Client: A phenylalanine on one of the target's helices catches my eye. The target is a STAS domain-containing protein from Georgenia, and the binder is a nanobody.

Target: MTHLPQHGLQPGDSAAATRDAVAVLLSNARTRLVVSGRIDRDMDSELAVAVQECVAAGAPVDVDARTVRLMDSAGVVRLRRLAGVLPTRVIQPPDTMRFVLSVTGLDHQLEILDQCPPFPE

Starting nanobody: QVQLVESGGGLVQAGGSLKVSCAASGRTISDFHLAWFRQAPGKEREFVSGISRDGSTFYADSVKGRFTISRDNTKNTVSLQMDSLKPEDTAVYYCAALELPRIGGIVIGFDLYWGQGTQVTVSS

In silico complex, binder last:
């Protein structure tokens, strides 16, 4: 069990203070890329590895963005690359991320979900 | 380069109103998407509101319905009208300008320019 999927977004651990983290969850149908905290240059090498894992799996990607606090231009580069290779949806991005997705045009390259779908099984 | 200077901060009682403004120099704000961020002591800087070049507005859930962002290209300013202020709105408010660099017609990210901030304090 990878350590961030649904659990990183639920009460039960000290998840109320979101930490910077990236995790990839694979399934039969869709990959879930869980990102939390600041999507910036400090996360970039870890995010690059996670994006490579998503690409290697080849399945459509749901990016769980519910606990993102901030995204800068490094994050835009990685998400644009991901959305250019795989069908990509973003789960419930907070307003800071929605603003960035809108002004960069990324929202035209991916789908934004207002609800978190179940992780497929 | 663009230089951003915030003004209009101050002390206000809960339930009151305040308008903060950000004046740009060196370049026109028409080139930029604009935003307000805030930072309370001991907390990370957080998004408050944004306005795109085409005039679309964005608000954090915590300020939606109370705050209004606007831009004035004639005065080269972006403003944030803050109504129904609460103690939790106490913070340094920062103006930000976003420019989208392109390579080969592809938007690759953005450059971000910050003001120095203006203090807003909401007392009970």
């Amino acid at each position: 069990m990878t350590h961030l999927p649904q659990h990183g977004l639920q009460p039960g651990d000290s998840a109320a203070a979101t930490r910077d983290a990236v995790a990839v969850l694979l399934s039969n149908a869709r990959t879930r890329l869980v990102v939390s905290g600041r999507i910036d240059r400090d996360m970039d090498s870890e995010l690059a590895v996670a994006v490579q894992e998503c690409v290697a799996a080849g399945a459509p990607v749901d990016v769980d963005a519910r606990t993102v606090r901030l995204m800068d231009s490094a994050g835009v580069v990685r998400l644009r690359r991901l959305a250019g290779v795989l069908p990509t949806r973003v789960i419930q991005p907070p307003d800071t991320m929605r603003f960035v997705l809108s002004v960069t045009g990324l929202d035209h390259q991916l789908e934004i979900l207002d609800q978190c779908p179940p992780f497929p099984e | 380069q663009v230089q951003l200077v915030e003004s209009g901060g101050g002390l206000v009682q809960a339930g009151g109103s305040l308008k903060v403004s950000c004046a740009a120099s060196g370049r026109t704000i028409s080139d930029f998407h604009l935003a307000w961020f805030r930072q309370a002591p001991g907390k990370e800087r957080e998004f408050v509101s944004g306005i795109s070049r085409d005039g679309s507005t964005f608000y954090a859930d915590s300020v939606k319905g109370r705050f209004t962002i606007s831009r004035d290209n004639t005065k080269n300013t972006v403003s944030l009208q803050m109504d129904s202020l609460k103690p939790e709105d106490t913070a340094v408010y920062y103006c930000a300008a976003l420019e989208l660099p392109r390579i080969g017609g592809i938007v690759i990210g953005f450059d971000l320019y910050w003001g120095q901030g203006t203090q807003v304090t909401v007392s009970s």

Consultant: That is the target's F99, which the binder's A35, F47, F58 and L98 surround in the starting model. Numbering runs sequentially along each chain, not by an antibody scheme. Every structure and outcome here is a computed prediction, with no assay behind it.

Client: How do the binder substitutions L34->F, G50->E and I108->D together change affinity?

Consultant: They probably leave it about unchanged. D108 in CDR3 trades a faint contact with the target's V77 for a salt bridge to R80. F34 loses its slight touch on the target's F99, while E50 grazes F99 and V103. The pose shifts, and the binder's F37 takes up contacts that F47 and F58 lose. Gains and losses may cancel, and the parent sequence stays.

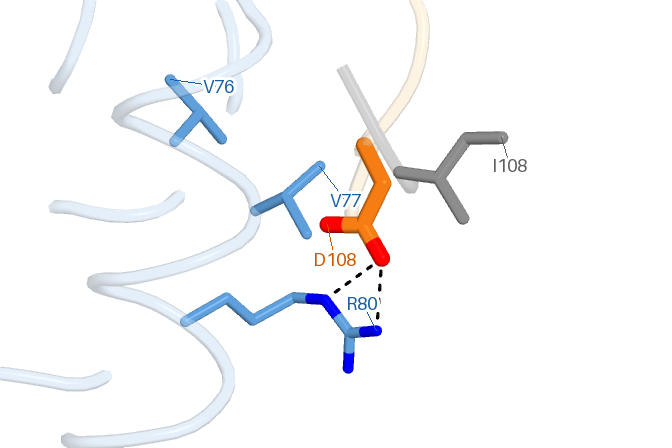
I108->D with the target's V76, V77 and R80; in close-ups the old side chain is gray, the new one orange and the target blue. Throughout, dashed lines are the polar contacts of just the one model drawn; the text counts only contacts that most of the models share.

Client: With G50->F alone, is the complex more or less stable?

Consultant: Far less stable, by prediction. G50 in CDR2 lies just against the target's F99, and the mutant has no reliable pose. A rigid ring may crowd F99, though the earlier glutamate shows that a side chain can sometimes fit.

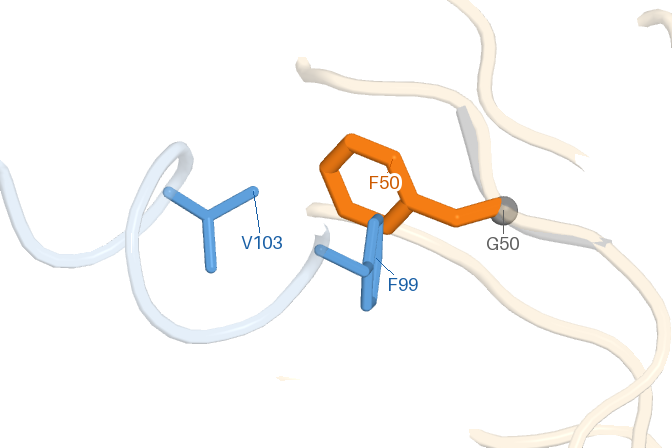
G50->F, overlaid on the earlier pose, with the target's F99 and V103.

Client: Evaluate I103->V: better binder, worse or equivalent?

Consultant: Equivalent in the model. Neither side chain at this CDR3 position keeps contact with the target, so trimming it plausibly costs nothing.

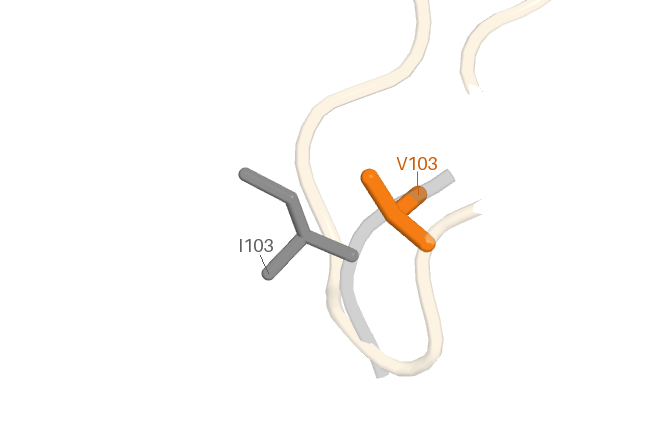
I103->V, with no target residue near enough to draw.

Client: Is the S52->R mutant a stronger binder?

Consultant: No, it is predicted to be much weaker. S52 in CDR2 skims the target's V103, and arginine leaves the model without a trustworthy pose. A long, charged side chain may not fit beside that nonpolar residue.

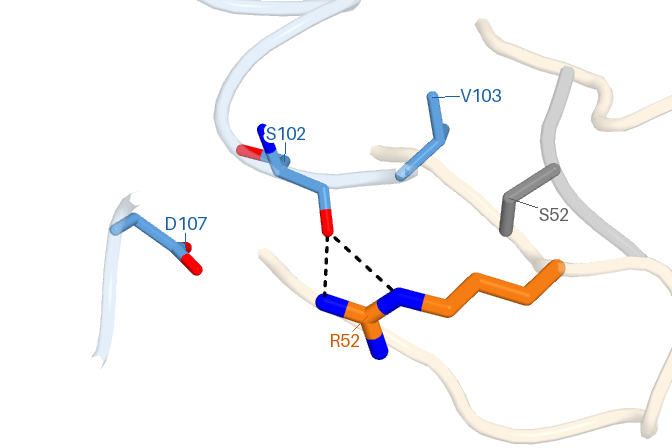
S52->R with the target's S102, V103 and D107.

Client: In the model, does L100->R tighten or loosen the complex?

Consultant: It loosens it. The binder's L100 in CDR3 rests against the target's T104. Arginine holds no lasting contact, and the binder's F110 also loses the target's V76, which suggests this spot needs nonpolar packing.

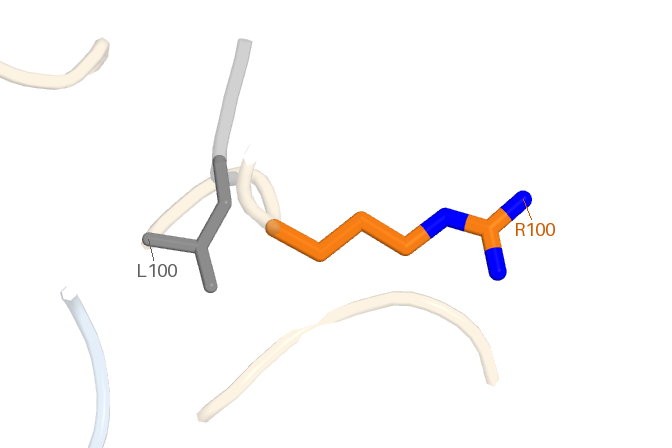
L100->R, with the old binder overlaid on the new pose and no target residue in range.

Client: Is L100->V likely to harm binding?

Consultant: No, it is predicted to help. Valine meets the target's V103 where leucine meets T104, and the binder's F110 gains a backbone hydrogen bond to S73. The shorter nonpolar side chain may let the loop settle closer. This mutant becomes the parent sequence.

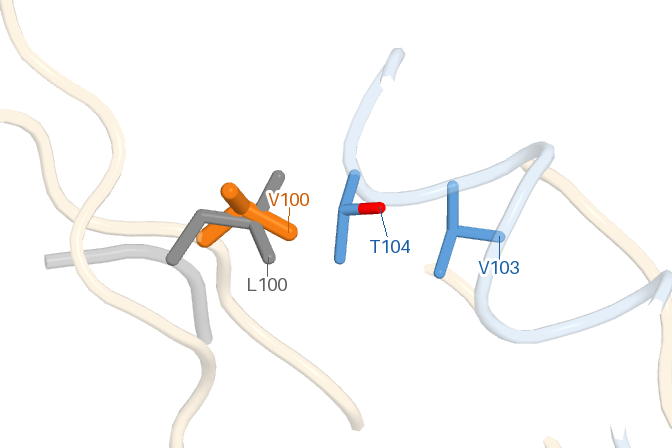
L100->V with the target's V103 and T104.

Client: What does F58->Y do to affinity?

Consultant: Probably very little. F58 in CDR2 lies across the target's D95, R98, F99 and S102. Tyrosine adds a hydrogen bond to S102 but gives up D95 and R98, apparently an even trade, so F58 stays.

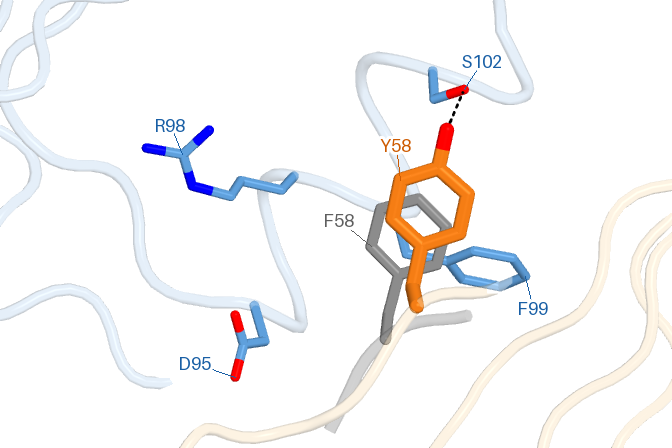
F58->Y with the target's D95, R98, F99 and S102.

Client: Would F58->W make the complex more or less stable?

Consultant: Less stable, in the prediction. Tryptophan keeps the target's F99 and S102 and, like tyrosine, loses D95 and R98, but it brings no compensating hydrogen bond.

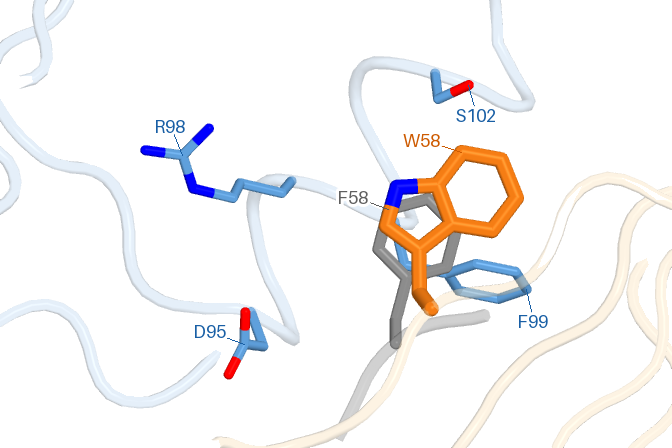
F58->W with the target's D95, R98, F99 and S102.

Client: How does L98->E rate: better, worse or equivalent?

Consultant: A worse binder, as modelled. The binder's L98 in CDR3 presses against the target's F99, whereas glutamate only brushes V103. The binder's F110 picks up T104 but loses V76 and its hydrogen bond to S73. A charge is probably a poor partner for the F99 ring.

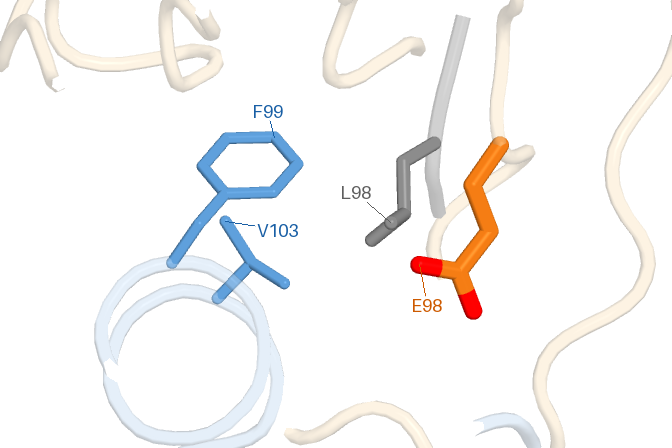
L98->E with the target's F99 and V103.

Client: Does the L34->H mutant bind more strongly?

Consultant: No, it is expected to bind about as well. Both residues at this CDR1 position are only marginally in reach of the target's F99, so little changes.

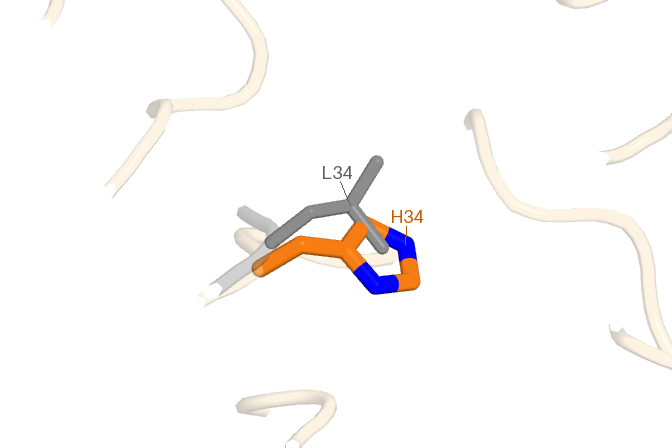
L34->H, with no target residue close enough to show.

Client: Does G50->N tighten or loosen the modelled complex?

Consultant: It loosens it greatly. Glycine's light contact with the target's F99 gives way to no dependable pose, as with phenylalanine. Space is probably tight here, since glutamate is tolerated only in a shifted pose and alongside other substitutions.

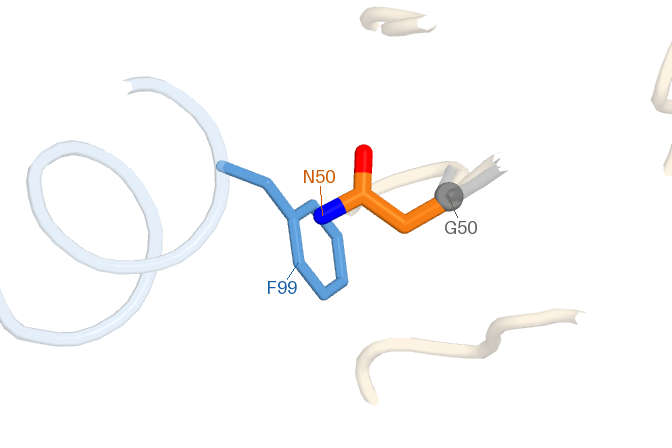
G50->N, overlaid on the earlier pose, with the target's F99.

Client: Is I51->G likely to be harmful?

Consultant: No, it is predicted to be neutral. This CDR2 position just skirts the target's F99 with or without a side chain, so the isoleucine seems to add little to the interface.

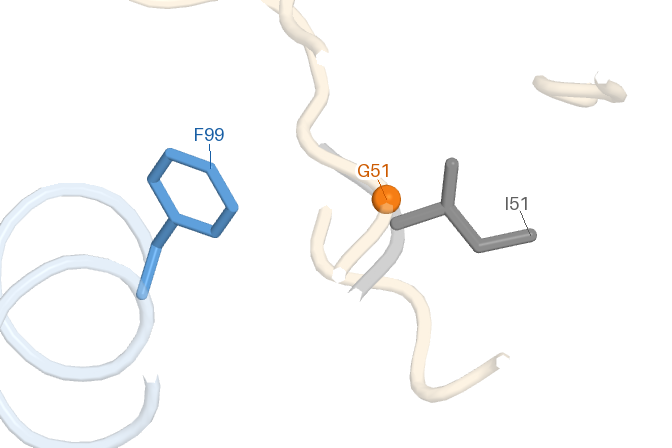
I51->G with the target's F99.

Client: How do I51->M, I108->Y and F110->V together affect affinity?

Consultant: They probably lower it. M51 stays at the fringe of the target's F99, and Y108 only grazes S73 and V77. V110 in CDR3 keeps the backbone hydrogen bond to S73 but loses phenylalanine's packing against the target's D72, S73, V76 and V100. That loss is a plausible cause, though no mutant isolates it.

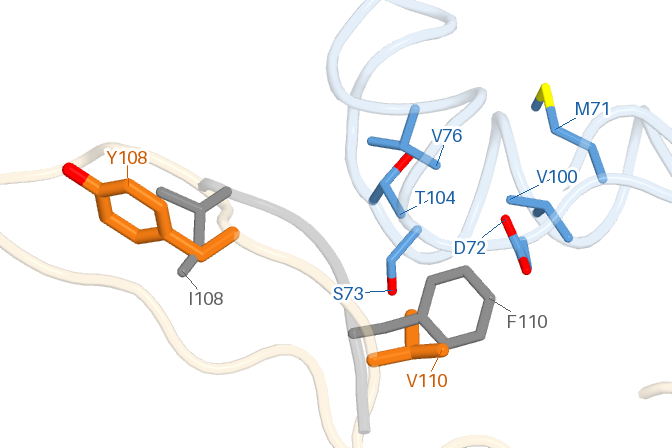
F110->V and I108->Y with the target's M71, D72, S73, V76, V100 and T104.

Client: With F58->Y, I108->E and F110->L, is the complex more or less stable?

Consultant: More stable, the model says. Y58 hydrogen-bonds to the target's S102 while keeping all of phenylalanine's contacts. L110 loses D72 but holds the target's S73, V76 and V100, and E108 only brushes S73 and V77. The binder's R102 gains a hydrogen bond to the T104 backbone, while its V107 stops packing against R80. No single substitution can take the credit, and all three enter the parent sequence.

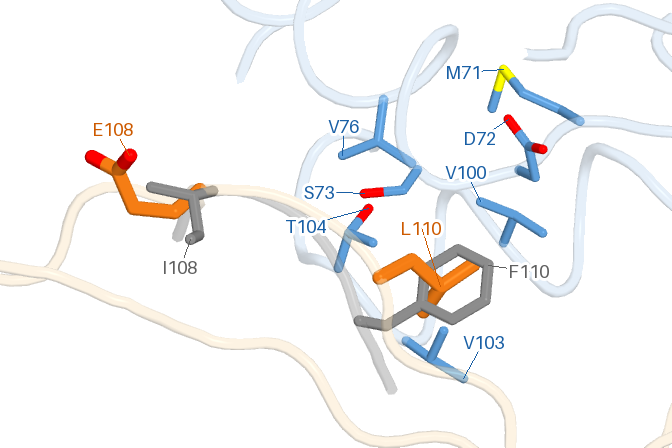
F110->L and I108->E with the target's M71, D72, S73, V76, V100, V103 and T104.

Client: Evaluate L98->I: better, worse or equivalent?

Consultant: A better binder, by prediction. Isoleucine sits against the target's F99 as leucine does, and the binder's framework F37 gains contact with L70. The different branching may seat the nanobody more snugly. I98 joins the parent sequence.

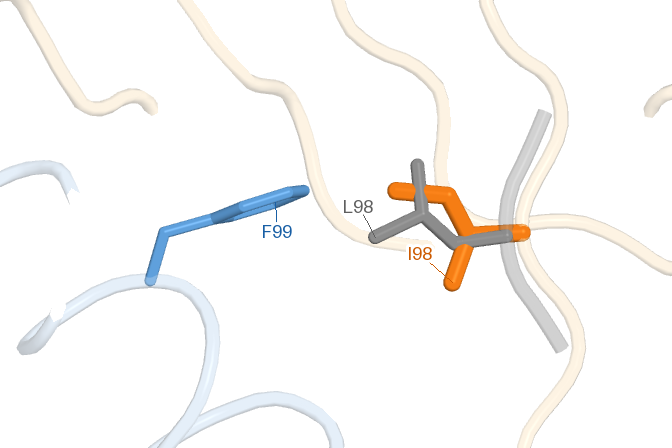
L98->I with the target's F99.

Client: Is the Y58->F mutant stronger?

Consultant: No, its predicted binding is about the same. Phenylalanine swaps the hydrogen bond to the target's S102 for packing there and keeps D95, R98 and F99. The ring seems to matter more than the hydroxyl. Y58 stays.

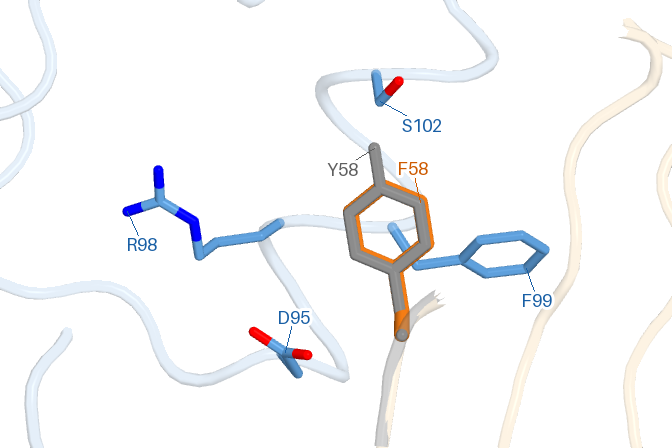
Y58->F with the target's D95, R98, F99 and S102.

Client: In the model, does L110->R tighten or loosen the complex?

Consultant: It loosens it severely. L110 nestles among the target's D72, S73, V76 and V100, and with arginine no convincing pose emerges. Burying a charge against those valines is probably costly, even with D72 nearby.

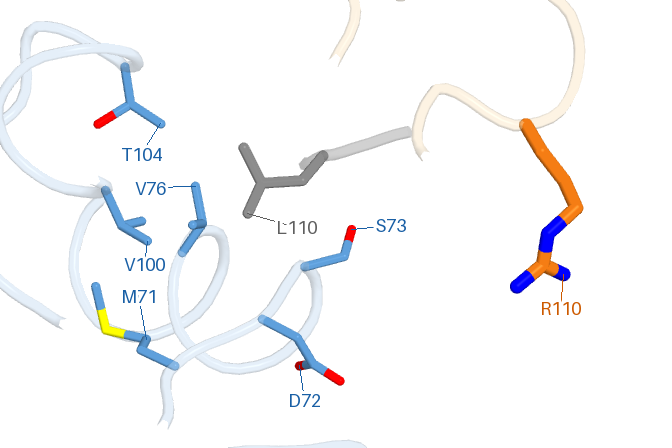
L110->R, overlaid on the earlier pose, with the target's M71, D72, S73, V76, V100 and T104.

Client: Is V100->S likely to harm binding?

Consultant: Yes, the predicted harm is large. The binder's V100 touches the target's V103 and T104, and serine holds neither. The binder's F37 loses L70, and L110 trades its packing on S73 for T104. Being small is apparently not enough without nonpolar surface.

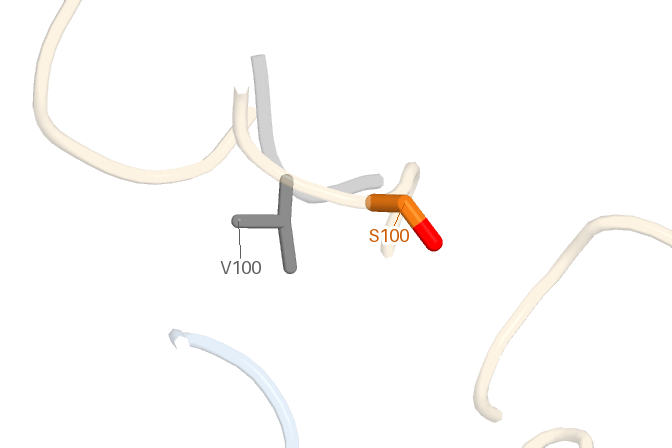
V100->S, with the old binder overlaid on the new pose and no target residue in range.

Client: Which design comes out best?

Consultant: The one carrying F58->Y, L98->I, L100->V, I108->E and F110->L. It is predicted to bind far better than the starting nanobody, with a confidently modelled interface.

Final nanobody: QVQLVESGGGLVQAGGSLKVSCAASGRTISDFHLAWFRQAPGKEREFVSGISRDGSTYYADSVKGRFTISRDNTKNTVSLQMDSLKPEDTAVYYCAAIEVPRIGGIVEGLDLYWGQGTQVTVSS

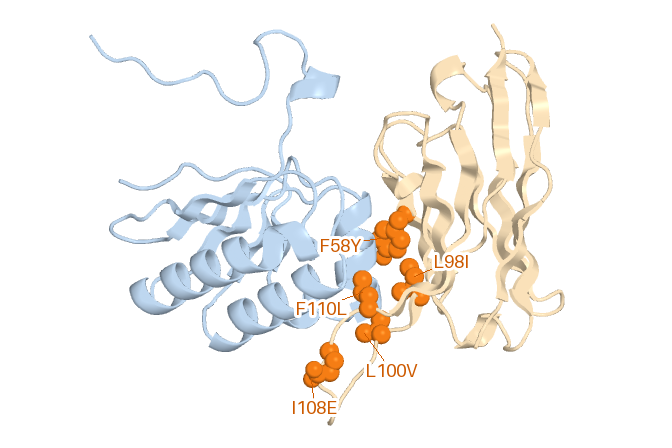
The whole final complex, with the target pale blue, the binder pale orange and side chains that differ from the start as orange spheres.

Client: So what does this target want from a binder?

Consultant: The predictions favor well-fitted nonpolar side chains along its helices. The target's F99 is enclosed by the binder's A35, F47, isoleucine at 98 and a phenylalanine or tyrosine at 58. The target's V103 and T104 suit valine at binder position 100, and its V76 and V100 suit leucine or phenylalanine at 110. Around that core, the final model has salt bridges from the binder's E44 to R69 and K64 to D95, plus hydrogen bonds to the target's S73, R80, D95, S102 and T104.

Binder positions 34, 51 and 103 tolerate some change. The predictions favor keeping G50 and S52, and avoiding tryptophan at 58, glutamate at 98, arginine or serine at 100, and arginine at 110.